Minibinder variants against TsaE

The binder covers a largely nonpolar surface of TsaE, a tRNA threonylcarbamoyladenosine biosynthesis protein from Alphaproteobacteria. An alanine- and leucine-rich helix runs through the middle of this surface, with hydrophobic strand residues alongside and charged loop residues at the edges. The 76-residue binder meets it with two helices.

Target sequence: MVFLPDDAATAQLGAALAALLRRGDLVVLEGDLGAGKTALARAIIRTLMGDPRMDVPSPSFALVQPYEGKGLSVIHADLYRLAAAGDVSELGLLDDPDAIVIVEWAERSPEIEAEASVRVELSVPHSGEGREASVTFGDERSLEKPNG

Starting binder sequence: PSKEEAKRAFREFARFLFRFVYKELKKRNNDADIDEFFAMVIEALIEFQLAKGDLTKEEIKKILEEEYEELKRENQ

Modelled complex:
Amino acid sequence: MVFLPDDAATAQLGAALAALLRRGDLVVLEGDLGAGKTALARAIIRTLMGDPRMDVPSPSFALVQPYEGKGLSVIHADLYRLAAAGDVSELGLLDDPDAIVIVEWAERSPEIEAEASVRVELSVPHSGEGREASVTFGDERSLEKPNG
Amino acid sequence: PSKEEAKRAFREFARFLFRFVYKELKKRNNDADIDEFFAMVIEALIEFQLAKGDLTKEEIKKILEEEYEELKRENQ
């Protein structure tokens, strides 16, 4: 658990995470509305693309936003509007095994959550000031590929 | 918050972040050149902290250099 006093700390965490990511990583960002998921996603993507001023709009209506650069393919998705009747497989988030995929509101899809290699849970402390982040990297949840 | 409080908070954040990054980097690439990797992380941290406007570039660099040297000493 790390305390993020402001947006700069969120961006710094995002840059550090981006440096650790590899092709094929699935990053799930979880937490309540306003917990900082989009800001964290933006920092990750700007770092991966090498453009600290790049526009990274929320994909809330489009659901999925692709990025290409620096020899990387990045997919940013927001599942907030995925209705219970929606099928996440139709979005193709896992179709490219070399893409880095960053998913906000991944708790709306158990299938995406199960495939995550990096998990970030963001929350607002009881004080209402700042944010808290819990980050888990994959091998703790990746047993040997038992069926697949 | 005073300048000294801002320095202390940034130092504590950097200290945590560097240990986190080092641990995860070694798990994912045990042969990584840590100086080269951390140069990239440090440049990003400088940029974001400067945009916040609470510390000078010199203060930010000094804190990060001190914390990185301490990290290296701990892992010799």

All structures and effects here come from comparing computed models, and none is measured. Each variant is made from the reference, meaning the best design so far, and is judged against it. Mutations always refer to the binder.

1. R28M replaces a helix 1 arginine that forms a salt bridge with target D25, hydrogen bonds with target L20 and R22, and rests against target R22 and F137. If you make this mutation, predicted binding goes down sharply. The model cannot place the variant reliably. Methionine has neither the charge nor the hydrogen-bond donors of arginine, so the loss of polar contacts is a likely cause.

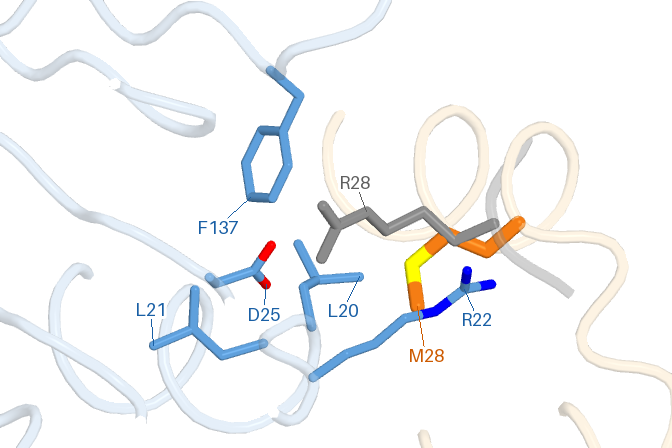
R28M laid onto the earlier design's pose, with the old side chain in gray, the new one in orange and target L20, R22, D25 and F137 in blue. Each close-up shows one of several predicted models, with close polar atoms joined by dashes; the description keeps to bonds found in a majority of the models.

2. F13K+F48W changes both helices: binder F13 lies against target V2, L4, A9 and Q12, and binder F48 against target A11, Q12 and A15. The variant's predicted affinity is greatly decreased relative to the reference, and no dependable complex emerges. Lysine may bury a charge, or tryptophan may be too bulky, but the two effects cannot be separated.

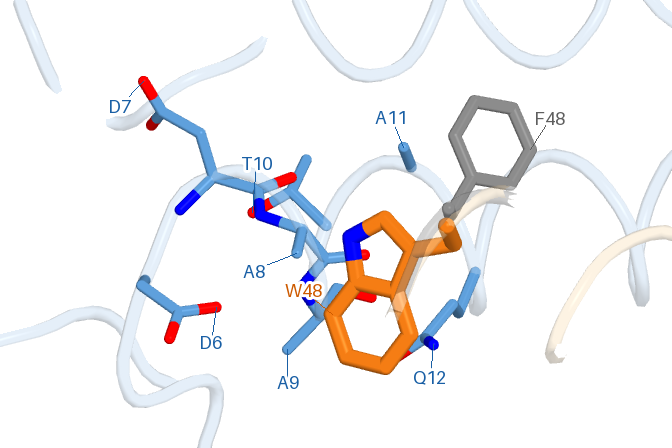
F48W laid onto the earlier design's pose, beside target D6 through Q12.

3. V21A trims a helix 1 valine that sits against target L20. Engineered into the reference, the mutation tightens predicted binding. The alanine only grazes L20, so added contact does not explain the gain, although a smaller side chain might let neighbouring residues settle better. V21A is carried forward.

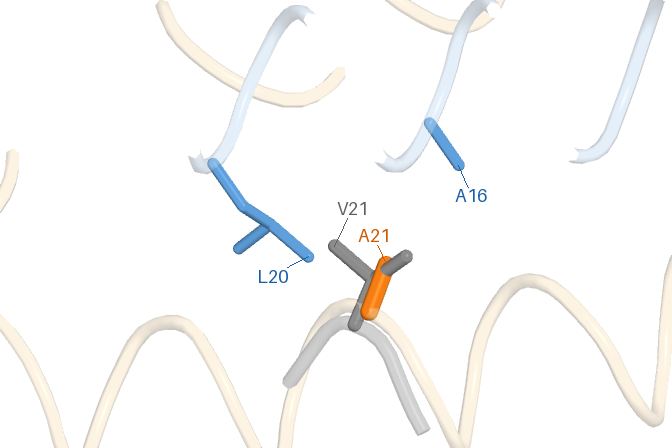
V21A with target A16 and L20.

4. L17R puts arginine in place of a helix 1 leucine that contacts Q12, L13 and A16 on the target's central helix. If you make this change, binding is expected to fall steeply. The model finds no convincing way to seat the binder, probably because a long, charged side chain is hard to accommodate on this mostly nonpolar patch.

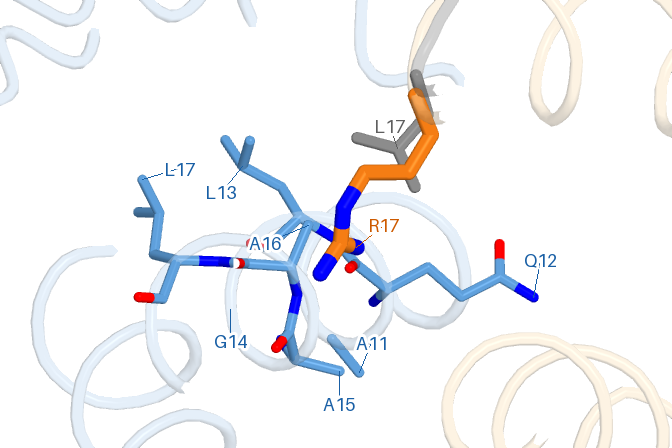
L17R laid onto the earlier design's pose, along target A11 through L17.

5. N29E adds a negative charge at a binder loop position that has no lasting contact with the target. The variant's computed affinity is decreased relative to the reference. The glutamate does form a salt bridge with target R22, so the contacts do not account for the loss. In general, an exposed ion pair may not repay the cost of shedding water and fixing two flexible side chains.

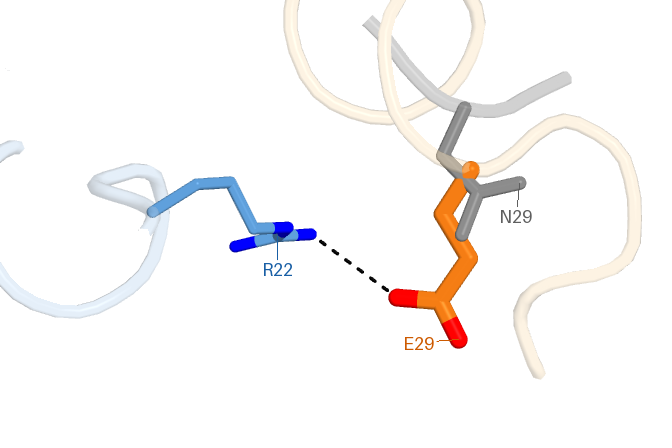
N29E with target R22.

6. L25F enlarges a helix 1 leucine that leans on target L20. Engineered into the reference, it loosens modelled binding considerably. Although larger, the phenylalanine hardly reaches L20. The rigid, flat ring presumably cannot reproduce the fit of a branched leucine.

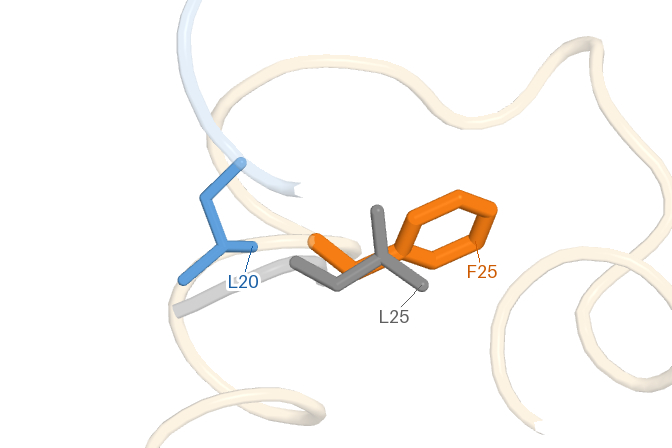
L25F with target L20.

7. E24Y replaces a helix 1 glutamate that lies against target L20 and F137. If you make this mutation, predicted binding drops a long way, and the binder's position becomes uncertain. The glutamate may suit this spot by offering its methylene groups to the target while its charged tip stays in water, whereas a tyrosine ring may crowd the site.

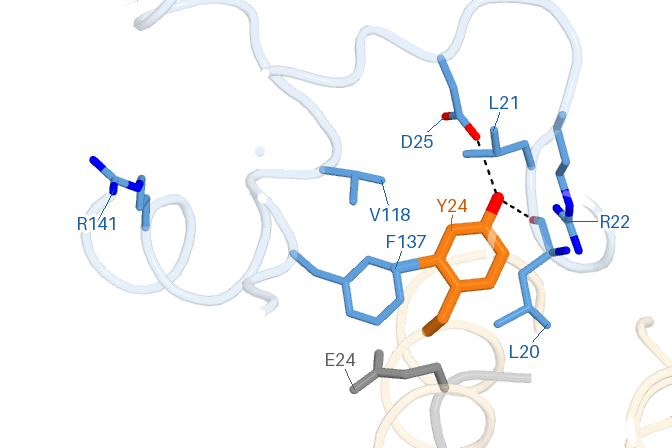
E24Y among target residues including L20, R22, F137 and R141.

8. Q49Y exchanges a helix 2 glutamine, hydrogen bonded to target Q12, for tyrosine. The variant's expected affinity is far below that of the reference. There is no trustworthy complex from which to read new contacts. This particular reference may depend on the hydrogen bond, or may be unable to make room for the ring.

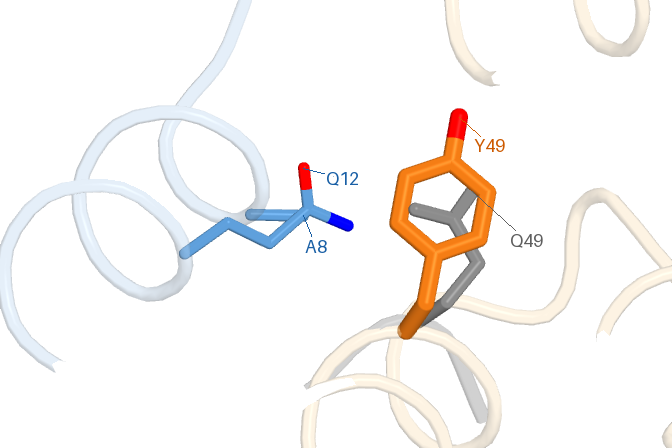
Q49Y with target A8 and Q12.

9. F37M removes a helix 2 ring that covers target A19 and L20. Built into the reference, the mutation greatly loosens predicted binding. The methionine just brushes A19, and binder E24 also loses target L20, while binder V41 gains target A16. Thinner coverage of L20 is a plausible cause in this background.

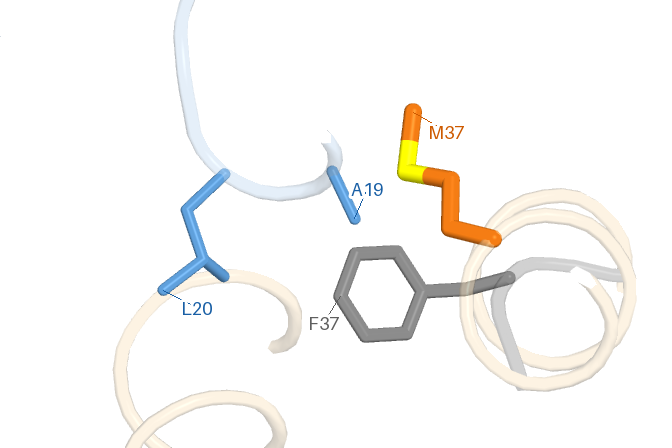
F37M with target A19 and L20.

10. R28Y substitutes tyrosine for the arginine that pairs with target D25 and contacts target L20, R22 and F137. If you make this substitution, computed binding goes down heavily, and the model settles on no clear arrangement. Neither methionine nor tyrosine stands in for arginine, which suggests that its charge and hydrogen bonding matter more than bulk alone.

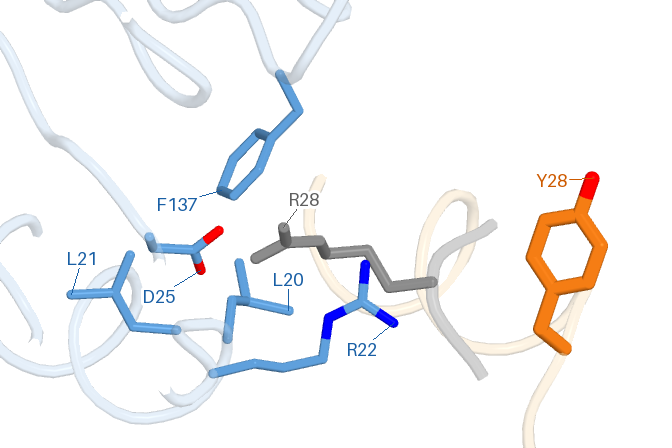
R28Y laid onto the earlier design's pose, near target L20, R22, D25 and F137.

11. A21V+L45M restores valine where alanine grazes target L20, and replaces a helix 2 leucine that rests on target Q12 and has a backbone hydrogen bond to it. The variant's predicted affinity is greatly increased relative to the reference. Binder V21 now meets target A16, and M45 keeps both interactions with Q12. Elsewhere, binder M40 and A44 gain target T47 and binder V41 gains target A16, while binder F37 loses target L20 and binder F48 loses target Q12. This variant differs from the start only by L45M and outranks a design that already beats the start, so the gain over the start belongs to L45M. The flexible, unbranched methionine probably lets helix 2 settle across more of the target. Both mutations are carried forward.

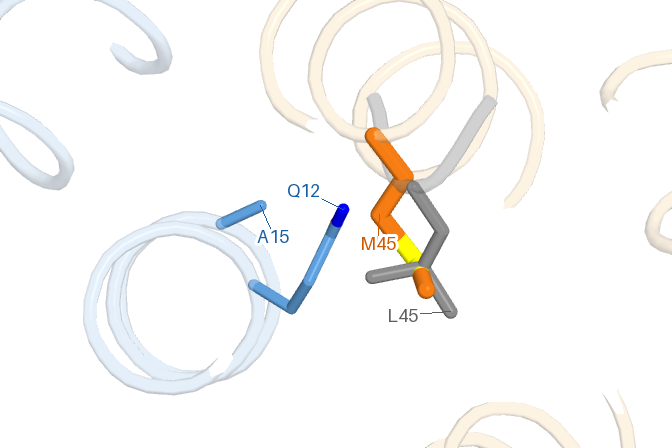
L45M with target Q12 and A15.

12. N29E is made on the new reference, where the loop asparagine still has no regular partner on the target. Engineered here, the mutation roughly preserves predicted binding. The glutamate finds no partner either, binder R28 loses its backbone hydrogen bond to target R22, and binder V41 loses target A16. With or without a salt bridge, an acid at this position appears to offer no benefit.

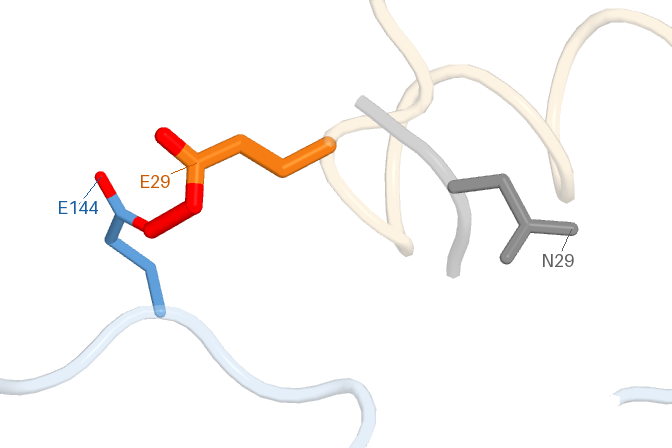
N29E with target E144, the old binder laid onto the new pose.

13. E47L gives a hydrophobic side chain to a helix 2 position where glutamate rests on target P52. If you make this mutation, modelled binding goes down sharply. The leucine scarcely contacts P52. Binder M40 loses target A19 and T47 and binder V21 loses target A16, while binder F37 and F48 regain target L20 and Q12, respectively. This undoes several changes seen in variant 11, suggesting that the binder slips back toward its earlier seating.

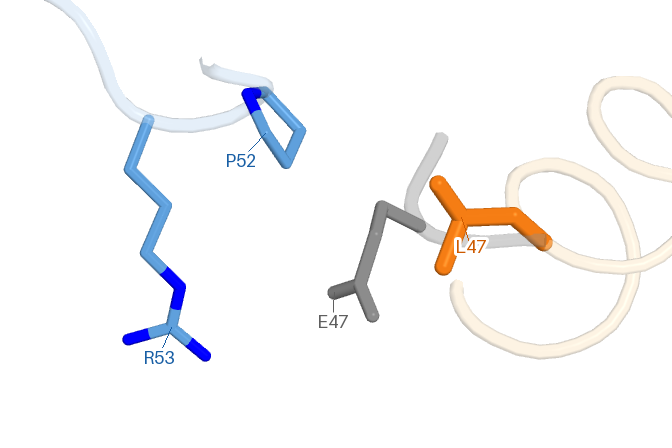
E47L with target P52 and R53.

14. Q49E turns the amide that hydrogen bonds to target Q12 into an acid of similar size. The variant's predicted affinity is decreased relative to the reference. The hydrogen bond survives and binder F48 regains Q12, but binder V21 loses target A16 and binder M40 loses target A19 and T47. Since the shape changes little, the added charge is the likely source of the disturbance.

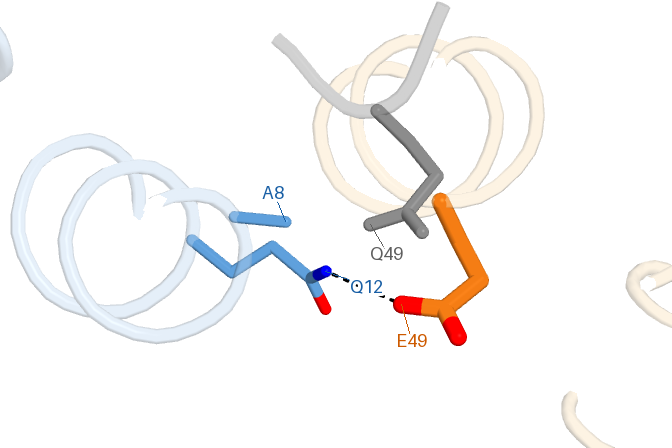
Q49E with target A8 and Q12.

15. M45R replaces the methionine that lies on target Q12 and shares a backbone hydrogen bond with it. Introduced into the reference, the mutation is predicted to loosen binding severely, leaving no well-defined complex. Leucine and methionine both fit here, so the position seems to need a nonpolar side chain, and arginine's flexibility probably cannot offset its bulky, charged tip.

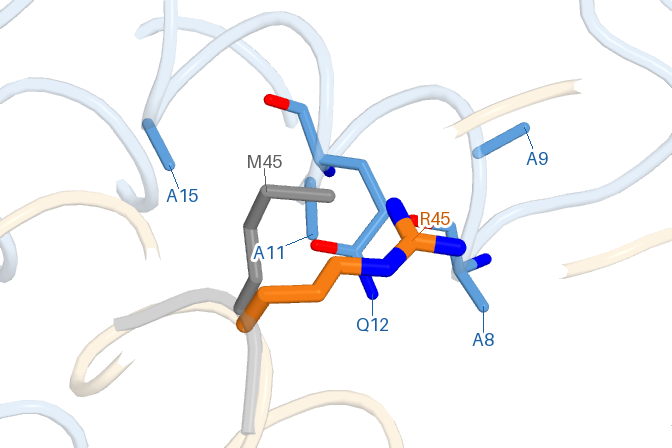
M45R laid onto the earlier design's pose, near target A8, A9, A11, Q12 and A15.

16. F37K places lysine where phenylalanine now contacts only target A19. If you make this mutation, predicted binding goes up. The lysine keeps the A19 contact, although binder F20 loses target V135 and binder V41 loses target A16. Unlike in variant 9, the ring being replaced no longer covers target L20. The position may therefore be more exposed, suiting a side chain whose hydrocarbon stem can touch alanine while its charge stays in water. F37K is carried forward.

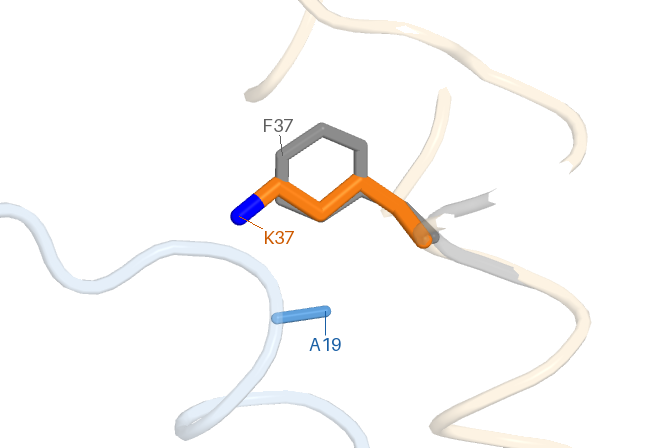
F37K with target A19.

17. F16Y adds a hydroxyl to a helix 1 ring that touches target V2 and L143. The variant's computed affinity is about matched to the reference. The tyrosine keeps V2 and loses L143, while binder F20 recovers target V135. These small packing changes may cancel out.

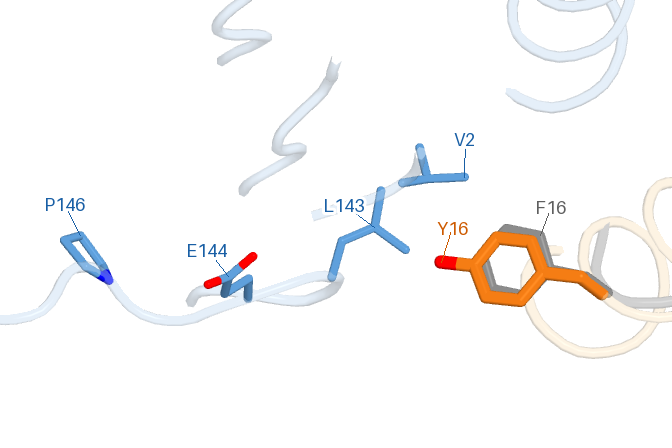
F16Y with target V2, L143, E144 and P146.

18. Q49Y again replaces the glutamine that hydrogen bonds to target Q12, this time in a binder carrying V21, K37 and M45. Engineered into this reference, it leaves predicted binding about unchanged. The tyrosine only skims target A8 and Q12, and the hydrogen bond is gone. The contrast with variant 8 suggests that a better-seated interface depends less on this position. The reference keeps Q49.

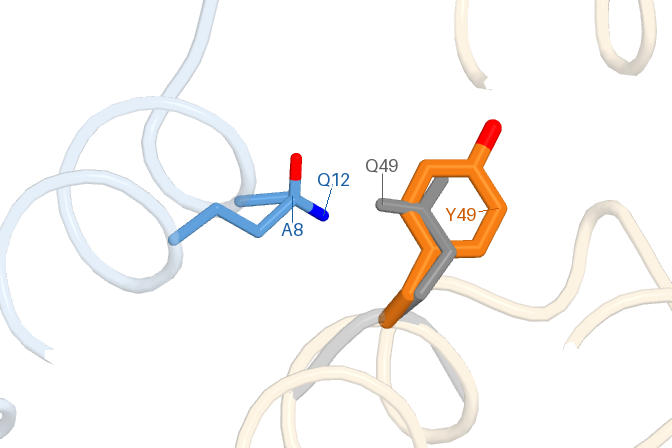
Q49Y beside target A8 and Q12.

The best design overall is variant 16, which differs from the start by F37K+L45M. Its predicted binding is far better than that of the start, and its interface is modelled with confidence.

Final binder sequence: PSKEEAKRAFREFARFLFRFVYKELKKRNNDADIDEKFAMVIEAMIEFQLAKGDLTKEEIKKILEEEYEELKRENQ

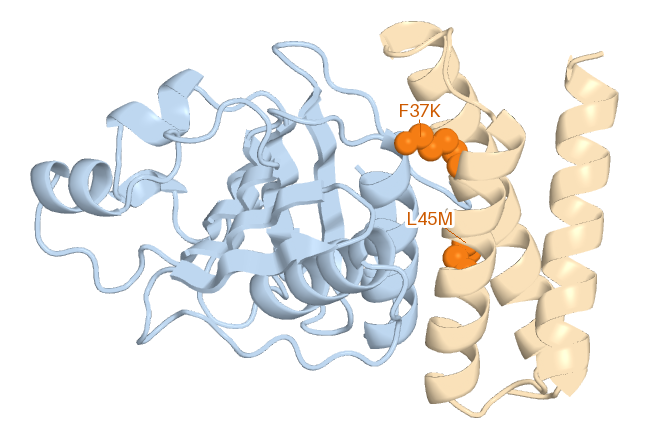
The whole final complex, with the target in pale blue, the binder in pale orange and the side chains that differ from the start as orange spheres.

Against this target, the predictions favor close nonpolar packing along the central helix and the strands beside it. On binder helix 1, F13, F16, L17 and F20 cover a patch that includes target V2, L4, L13 and F137, with tyrosine also acceptable at position 16. The case for binder F13 and F20 rests on their contacts, since neither is mutated alone. Around target L20, the models prefer glutamate at binder position 24 and leucine at 25 to the aromatic replacements tried, and position 21 accepts valine or alanine. Arginine is favored at position 28, where the final model retains contacts with target R22 and F137.

On binder helix 2, the predictions favor methionine at position 45 against target Q12, in a seating that brings binder M40 and A44 onto target T47. Binder E47 is preferred to leucine beside target P52. Binder F48 spans target A11, A15, A43, R46 and P52, and binder K52 pairs with target D6, though neither is tested alone. In this seating, lysine is favored over phenylalanine at position 37, and position 49 does better with neutral glutamine or tyrosine than with glutamate.

The models argue against arginine at binder positions 17 and 45, the uncharged replacements tried for R28, and the F13K+F48W pair, and they show no benefit from an acid at position 29. Outcomes at positions 29 and 49 vary with the rest of the binder, and those at 37 may too, so these positions are worth reassessing whenever the predicted seating shifts.